# Fitting a helical minibinder to a PAS domain

A phenylalanine juts from a helix of our target, its ring beside a stretch of mostly nonpolar strands. What should a binder set against such a surface? The target is a PAS domain-containing protein from unclassified Gemmatimonadota, and the binder has 94 residues.

The target sequence: MSIALAATGEHAIVDFERFFIYGVDLMCLAGTDARFIVVNPAFERSLGYTVAELTNRPFLDFIHPDDRDATVAEVGRLADGTPTLAFTNRYQRKDGRYVRLHWRAYPEPGTGLIYATARVDPA

The starting binder: SKEFAEALKKEMKEFREELKEFRKEIEGAENIDPEEKNKLLTKFFLLLMAYNFLKELVESGGGEGISEELREEIRRLRREVRELIRRVKELKNR

Co-folded model of the target and the binder:
């Protein structure tokens, strides 16, 4: 998916598919029901789960128990229209180890959808 | 001009409604292979990203950055969404 930008008299291509597929940051679409809808390949590389595994269960299932209440509260703020500018929680990889993710997220008005990106701390 | 900018905002509103319909049709498709459903949802997400990018351009370009070329790109993406909606509906009717 790309958009050619010629509105300013310059030609540029914004290639959203390349950012999604090849991006090093985790990128996702999620619902206010605490479920991943779409995840990019960085999720599989960073967490070790397949797309099917990540989208088949609530994402709270992957989160350290001590971080779940804070994560629920953050989803609640997103559901109320407040963007996440800086939020951190721990996800359990498939190999059992925890990684810390640093999130930014924005709610899509009137849809129950959340756009989110995350950086992974170096192990 | 003012009339052109208002027409563009109307195009963007319709684009948003078509994207909502696309998502709804995908979610309502009970018999779609899970891998195919994921591909459709990924395409929905990419189109939603494009929509939000264009929305910012339209809203911020009150006299700048608005052109017939931008309107043509919006219309192209809208046609793609409408075609995708049609395809999902056909899959559901099998």
């Amino acid at each position: 998916m790309s958009i050619a930008l010629a509105a300013t008299g310059e030609h540029a291509i914004v290639d959203f598919e390349r950012f999604f597929i090849y991006g090093v940051d985790l990128m996702c679409l999620a619902g206010t029901d605490a479920r991943f809808i779409v995840v990019n390949p960085a999720f599989e590389r960073s967490l070790g789960y397949t797309v099917a595994e990540l989208t088949n269960r609530p994402f709270l299932d992957f989160i350290h128990p001590d971080d779940r209440d804070a994560t629920v509260a953050e989803v609640g703020r997103l559901a109320d229209g407040t963007p996440t500018l800086a939020f951190t929680n721990r996800y359990q990889r498939k190999d059992g180890r925890y990684v810390r993710l640093h999130w930014r997220a924005y709610p899509e008005p009137g849809t129950g959808l959340i756009y989110a990106t995350a950086r992974v701390d170096p192990a | 001009s003012k009339e052109f900018a208002e027409a563009l905002k109307k195009e963007m509103k319709e684009f948003r409604e078509e994207l909502k319909e696309f998502r709804k049709e995908i979610e309502g498709a009970e018999n779609i292979d899970p891998e195919e459903k994921n591909k459709l949802l990924t395409k929905f997400f990419l189109l939603l990203m494009a929509y939000n990018f264009l929305k910012e351009l339209v809203e911020s370009g009150g006299g700048e950055g608005i052109s017939e070329e931008l309107r043509e790109e919006i219309r192209r993406l809208r046609r793609e969404v409408r075609e995708l909606i049609r395809r999902v509906k056909e899959l559901k009717n099998r």

That phenylalanine is the target's F20. The binder lays its second helix across it and the neighboring strands, with the first and third helices on the flanks. Every structure and outcome here is computed rather than measured, so take each effect on binding as a plausible guess. Each mutant is built from, and compared with, the best design so far, which we call the template.

## Mutant 1

If we introduce R to H at position 23 and L to W at position 41, should we expect the binder to improve? Yes, a large improvement is expected.

On helix 2, the binder's L41 touches only target I37, whereas W41 spans target L29 and I37. On helix 1, H23 keeps the arginine's contact with target L113 and adds T111. Both rings plausibly cover more surface, though we cannot divide the credit. Both edits enter the template.

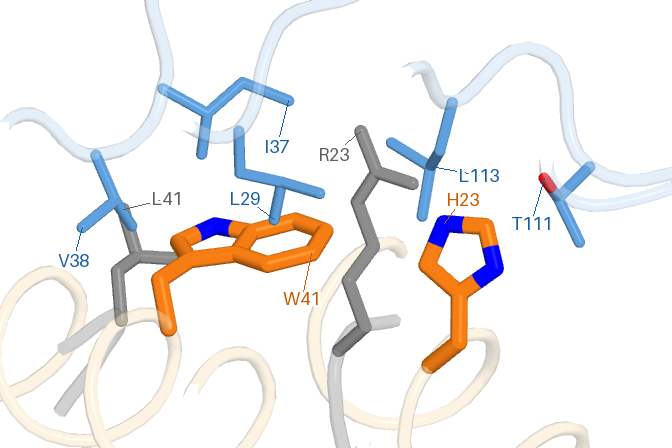
L to W at position 41 and R to H at position 23 near target L29, I37, T111 and L113, with old side chains gray, new ones orange and target residues blue. Dashes in these pictures mark polar contacts in a single prediction; the text follows the consensus of the predictions, so the two can differ.

## Mutant 2

What do H to L at position 23 and L to H at position 46 do to the strength of the complex? They are predicted to weaken it greatly.

The binder can no longer be placed reliably. In the template, its L46 rests against target M1, F16, E17 and F20, and a polar histidine may suit those phenylalanines poorly. Losing the binder's H23 could also contribute.

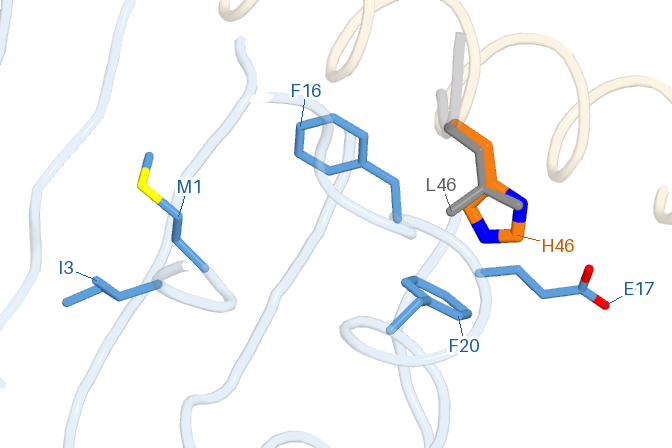
L to H at position 46, with target M1, F16, E17 and F20.

## Mutant 3

Could E to K at position 27 and F to N at position 45 cost the binder some of its grip? Yes, the predicted grip loosens drastically.

No trustworthy arrangement emerges. The binder's E27 only grazes target T111, but its F45 sits among target F20, M27, C28, L29 and V38. A small polar amide in that greasy hollow is the likelier cause.

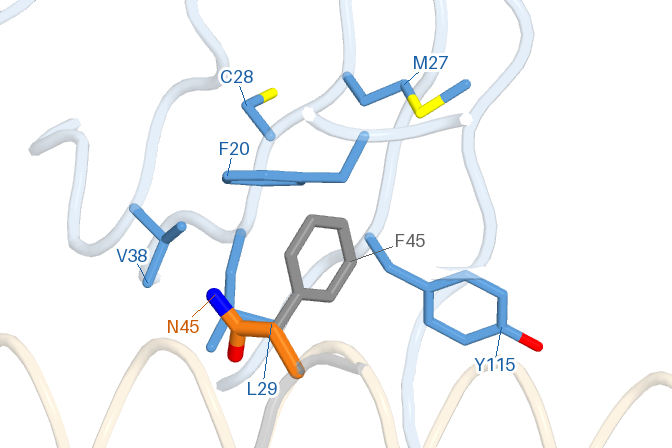
F to N at position 45, laid onto the template's pose, with target F20, M27, C28, L29 and V38.

## Mutant 4

Is the mutant with L to M at position 46 and N to T at position 52 predicted to bind more strongly? No, it is predicted to bind more weakly.

The binder's M46 keeps target E17 and F20 but loses M1 and F16. Its T52 lacks the hydrogen bond that asparagine makes to target Y115, perhaps because threonine is too short. Either loss could matter.

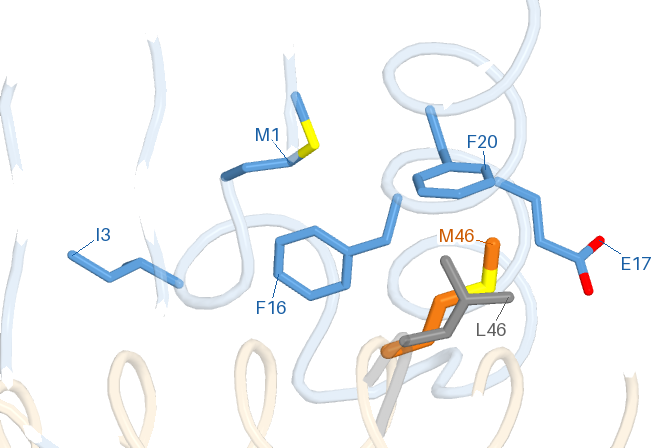
L to M at position 46, beside target M1, F16, E17 and F20.

## Mutant 5

What is the verdict on R to E at position 16 with L to F at position 48? Highly detrimental, by prediction.

The complex has no dependable geometry. In the template, the binder's R16 forms a salt bridge with target E108, and its L48 leans on that same glutamate. The new acid probably repels the target's acid, while the ring may add crowding.

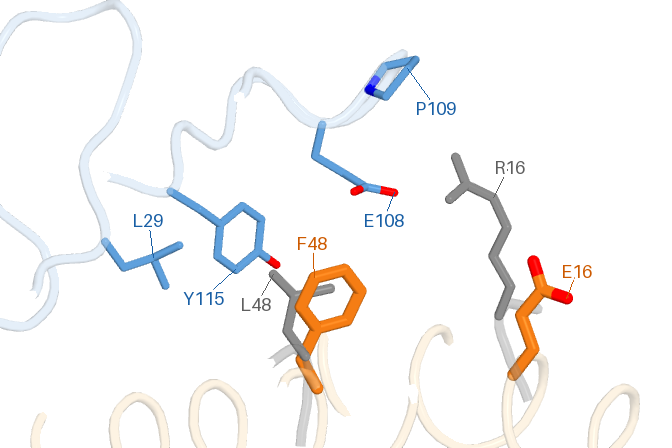
L to F at position 48 and R to E at position 16, near target E108, P109 and Y115.

## Mutant 6

Should we expect improvement from F to I at position 45 and M to Y at position 49? No, expect a steep decline.

Again the binder's placement is uncertain. Isoleucine is nonpolar, but may lack the reach of the binder's F45 between target F20 and L29. Tyrosine may also be too bulky where the flexible M49 meets target F16.

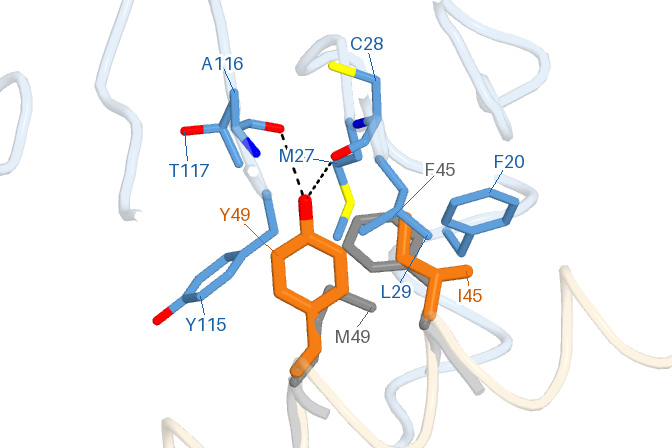
F to I at position 45 and M to Y at position 49, with target F20, M27, L29 and Y115.

## Mutant 7

What does L to F at both positions 48 and 54 do to the complex? It weakens the modelled binding.

The binder's F48 keeps target E108 and adds Y115, while position 54 has no lasting contact before or after. But the binder shifts, separating its F53 from target V14 and its L77 from target I3. A local gain can apparently be paid for elsewhere.

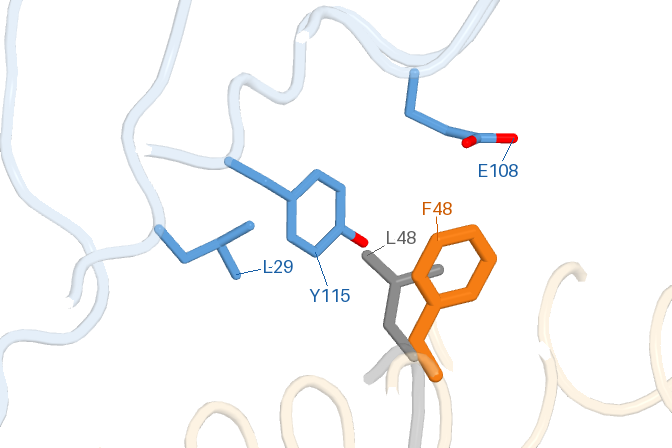
L to F at position 48, beside target L29, E108 and Y115.

## Mutant 8

Could F to L at position 4 and N to Y at position 38 cost the binder some grip? No, the predicted grip tightens.

The binder's N38 merely brushes target I37. Tyrosine reaches target V38 and V51 and hydrogen-bonds to the backbone of V39, a good use for a ring with a polar tip. As the binder resettles, its T42 gains target V38 and its L77 leaves target I3. Position 4 stays off the interface, so the tyrosine is the likelier contributor. Both edits join the template.

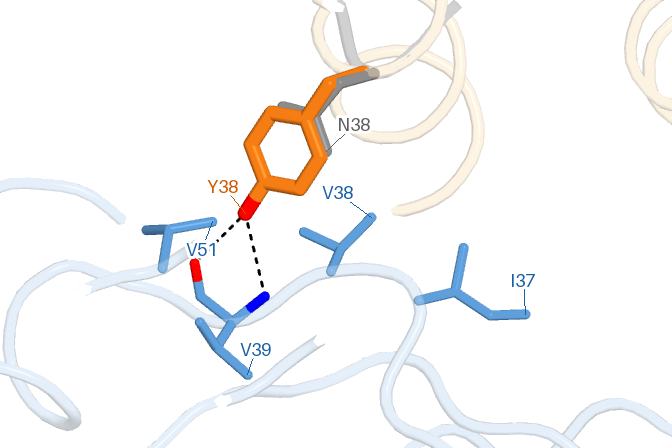
N to Y at position 38, with target I37, V38, V39 and V51.

## Mutant 9

Is binding predicted to be stronger with F to R at position 45 and M to R at position 49? No, it is predicted to be far weaker.

No convincing complex forms. The binder's M49 lies against target F16 and M27, adjoining the hollow that its F45 fills. Burying positive charges there presumably strips them of water with little in return.

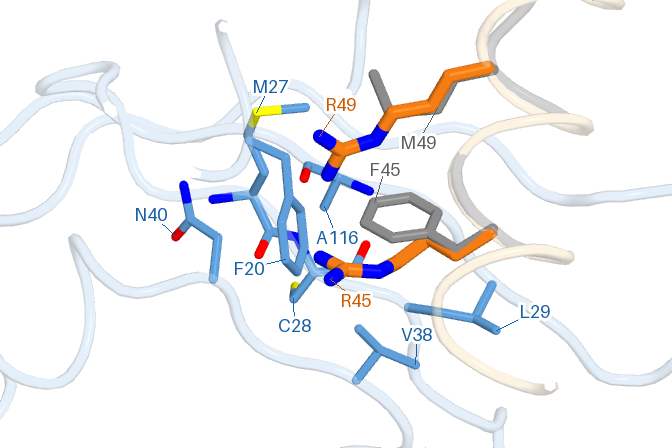
F to R at position 45 and M to R at position 49, laid onto the template's pose, near target F20, M27 and L29.

## Mutant 10

And the verdict on F to W at position 45 with N to G at position 52? The prediction is strongly unfavorable.

The binder's W45 gains a hydrogen bond to the backbone of target C28 but loses V38 and Y115. Its G52 gives up hydrogen bonds to target E108 and Y115, and glycine tends to loosen helices. The binder also moves, taking its F44 off target L29. An oversized ring, the missing amide or both could be responsible.

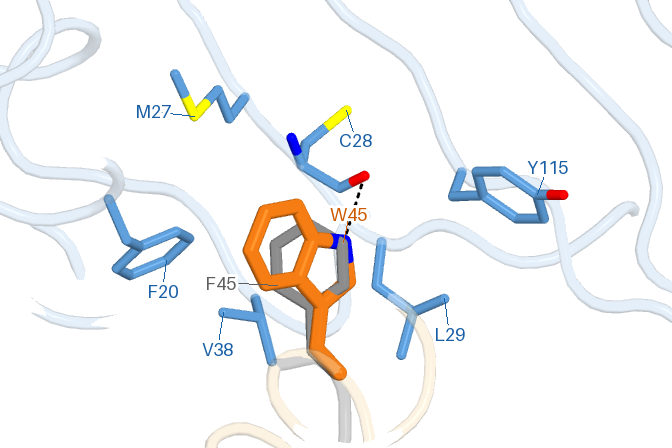
F to W at position 45, among target F20, C28, L29, V38 and Y115.

## Mutant 11

If we make L to E at position 46 and R to L at position 76, should the binder improve? No, expect a decline.

The binder's E46 loses leucine's packing against target F16 and F20 and puts a negative charge near target E17. That mismatch seems the main problem, since the binder's R76 has only glancing contacts to lose.

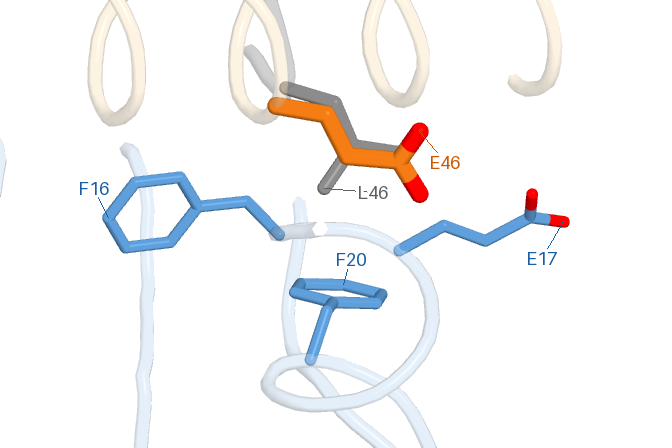
L to E at position 46, next to target F16, E17 and F20.

## Mutant 12

What happens to the complex with H to R at position 23 and W to L at position 41? Its computed strength falls.

These are the starting residues again. The binder's R23 hydrogen-bonds to the backbone of target T111, but its L41 holds only target I37, giving up L29 and L113. The binder shifts, gaining contacts with target M1 and I3 while losing its hydrogen bond to Y115. The pair of rings still seems the better fit.

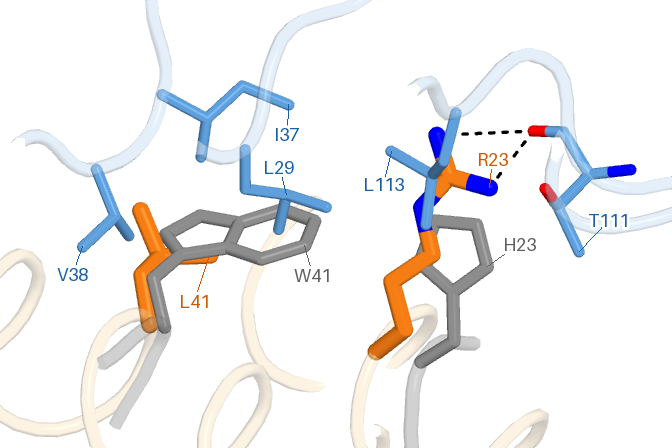
W to L at position 41 and H to R at position 23, with target L29, I37, T111 and L113.

## Mutant 13

Could W to F at position 41 and Y to H at position 51 loosen the binder's hold? Yes, the modelled hold loosens.

Position 51 has no persistent contact either way. The binder's F41, like leucine, reaches target I37 but misses L29 and L113. This suggests that tryptophan's breadth matters more than simply being aromatic.

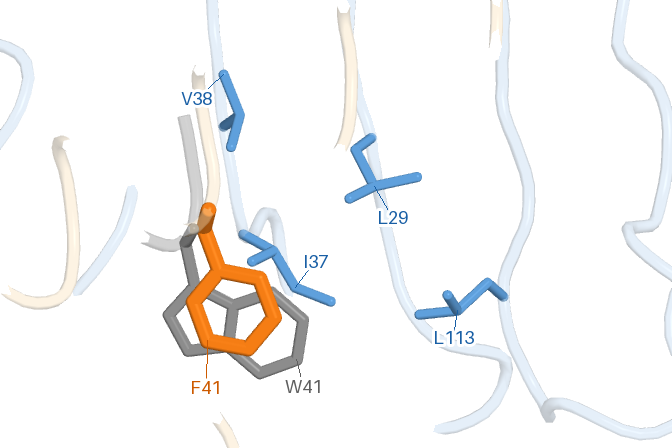
W to F at position 41, beside target L29, I37 and L113.

## Mutant 14

Do Y to I at position 38 and L to V at position 46 give stronger predicted binding? No, it comes out much weaker.

The binder's V46 still meets target F16, E17 and F20. Its I38, however, loses target V38, V51 and the backbone hydrogen bond to V39. That points toward the missing tyrosine, although valine's poorer fit in helices may contribute.

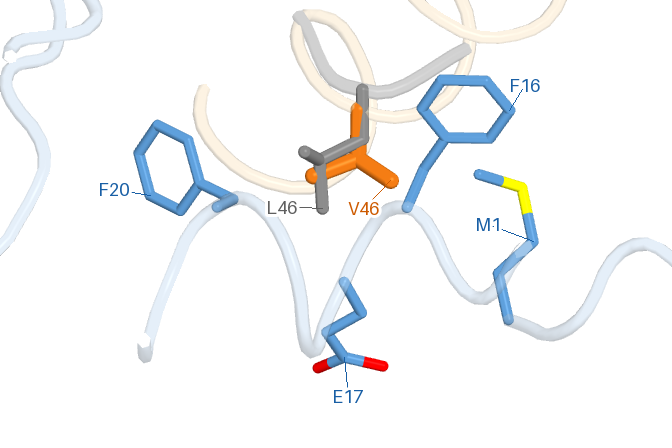
L to V at position 46, with target F16, E17 and F20.

## Mutant 15

How should we judge F to W at position 44 with L to R at position 48? As detrimental, according to the prediction.

The binder's W44 keeps target L29 and L113 and adds E108, with which its R48 now forms a salt bridge. Yet its T42 loses target F20, its F45 loses target M27, and its N52 stops packing against target Y115. The larger side chains may unsettle the central fit.

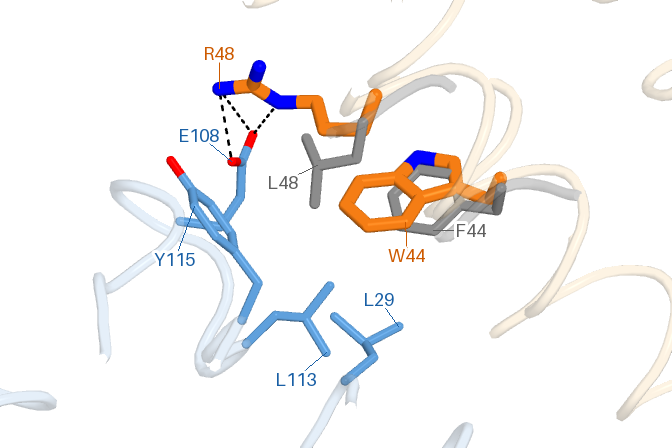
F to W at position 44 and L to R at position 48, near target L29, E108, L113 and Y115.

## Mutant 16

Should we expect a better binder from R to E at position 76 and V to A at position 81? Yes, improvement is expected.

Both sit on helix 3. The binder's R76 skims target H11 and V14, its V81 makes no regular contact, and neither replacement engages the target. The binder repositions, bringing its F53 onto target L5. Any benefit looks indirect, and the contacts do not tell us which edit supplies it. Both enter the template.

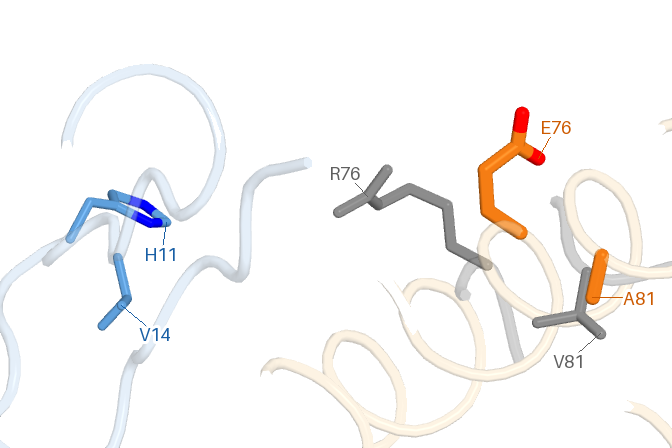
R to E at position 76 and V to A at position 81, with target H11 and V14.

## Mutant 17

What do R to K at position 16 and L to Q at position 57 do to predicted binding? Nothing notable.

The binder's K16 stays positive but only grazes target E108, losing the salt bridge and a hydrogen bond to the backbone of target P109. Position 57 trades a faint touch on target L5 for one on T8. Arginine's particular bonds therefore seem dispensable. The template stays as it is.

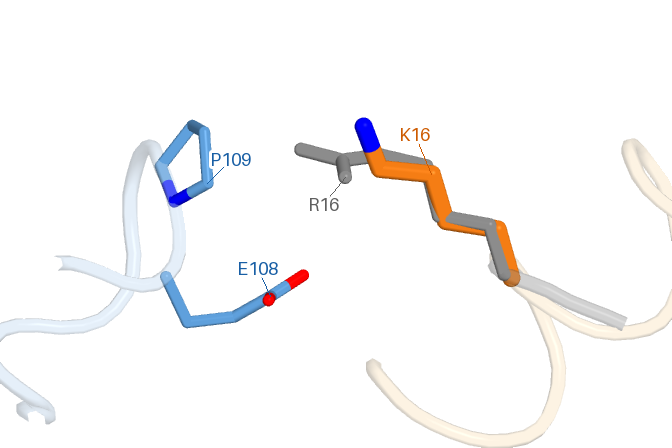
R to K at position 16, beside target E108 and P109.

## Mutant 18

Could F to M at position 44 and L to Y at position 48 cost some grip? Yes, the grip is expected to slacken.

The binder's M44 scarcely reaches target L29 and L113, which the phenylalanine covers. Its Y48 still meets target E108, but hydrogen bonds from its R16 to target P109 and its N52 to target E108 disappear. Thinner packing at 44 and crowding at 48 are both plausible causes.

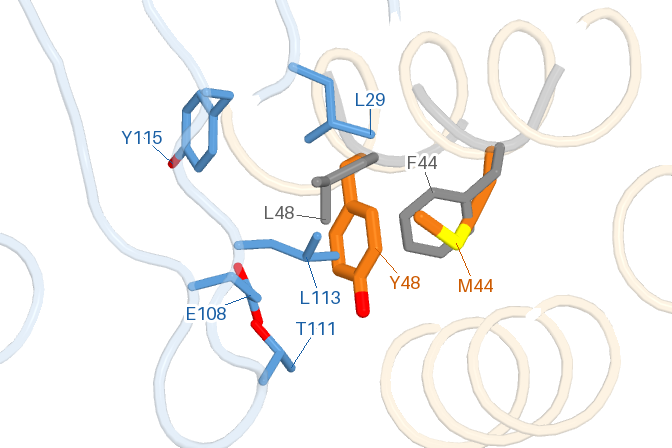
L to Y at position 48 and F to M at position 44, with target L29, E108 and L113.

## Mutant 19

Is the mutant with W to E at position 41 and L to M at position 48 predicted to bind more strongly? No, far weaker binding is predicted.

The binder's M48 adds target Y115, but its E41 loses target L29 and sets a charge against nonpolar I37. Its H23 also leaves target T111, and its T42 leaves target F20. Trading a broad ring for an acid probably does most of the harm.

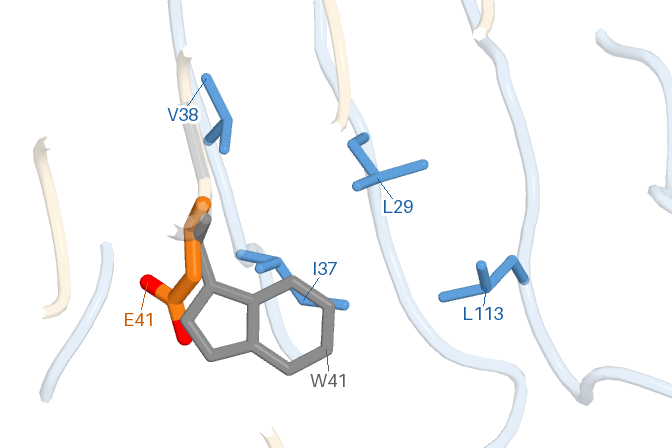
W to E at position 41, near target L29, I37 and L113.

## What does this target want?

The best design is mutant 16, which also carries the edits of mutants 1 and 8 and is predicted to bind far better than the start.

Its sequence: SKELAEALKKEMKEFREELKEFHKEIEGAENIDPEEKYKLWTKFFLLLMAYNFLKELVESGGGEGISEELREEIRELRREARELIRRVKELKNR

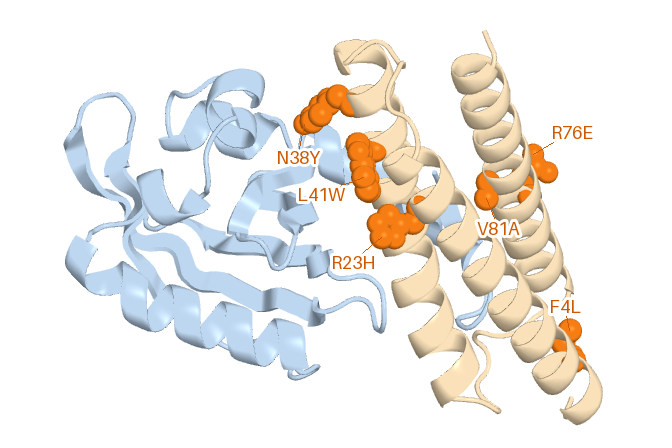
The final complex, with the target pale blue, the binder pale orange and side chains that differ from the start as orange spheres.

The predictions favor a closely fitted, largely nonpolar face on helix 2, though paired edits make each preference an inference. At its center, the binder's F45 fills the hollow by target F20 and L29, with F44 alongside, and its L46, M49 and F53 gather around target F16. Farther along, the favored choices are a broad W41 over target L29 and I37, and a Y38 that both packs and bonds to the target's backbone.

At the polar edge, the predictions favor the binder's N52 for hydrogen bonds to target E108 and Y115, a modest leucine at 48, histidine at 23 and a positive side chain at 16. They disfavor acids facing target E17 or E108, polar or charged groups in the nonpolar center, smaller side chains at 41, and extra bulk at 45 or 48, where a new contact can come at the expense of existing ones.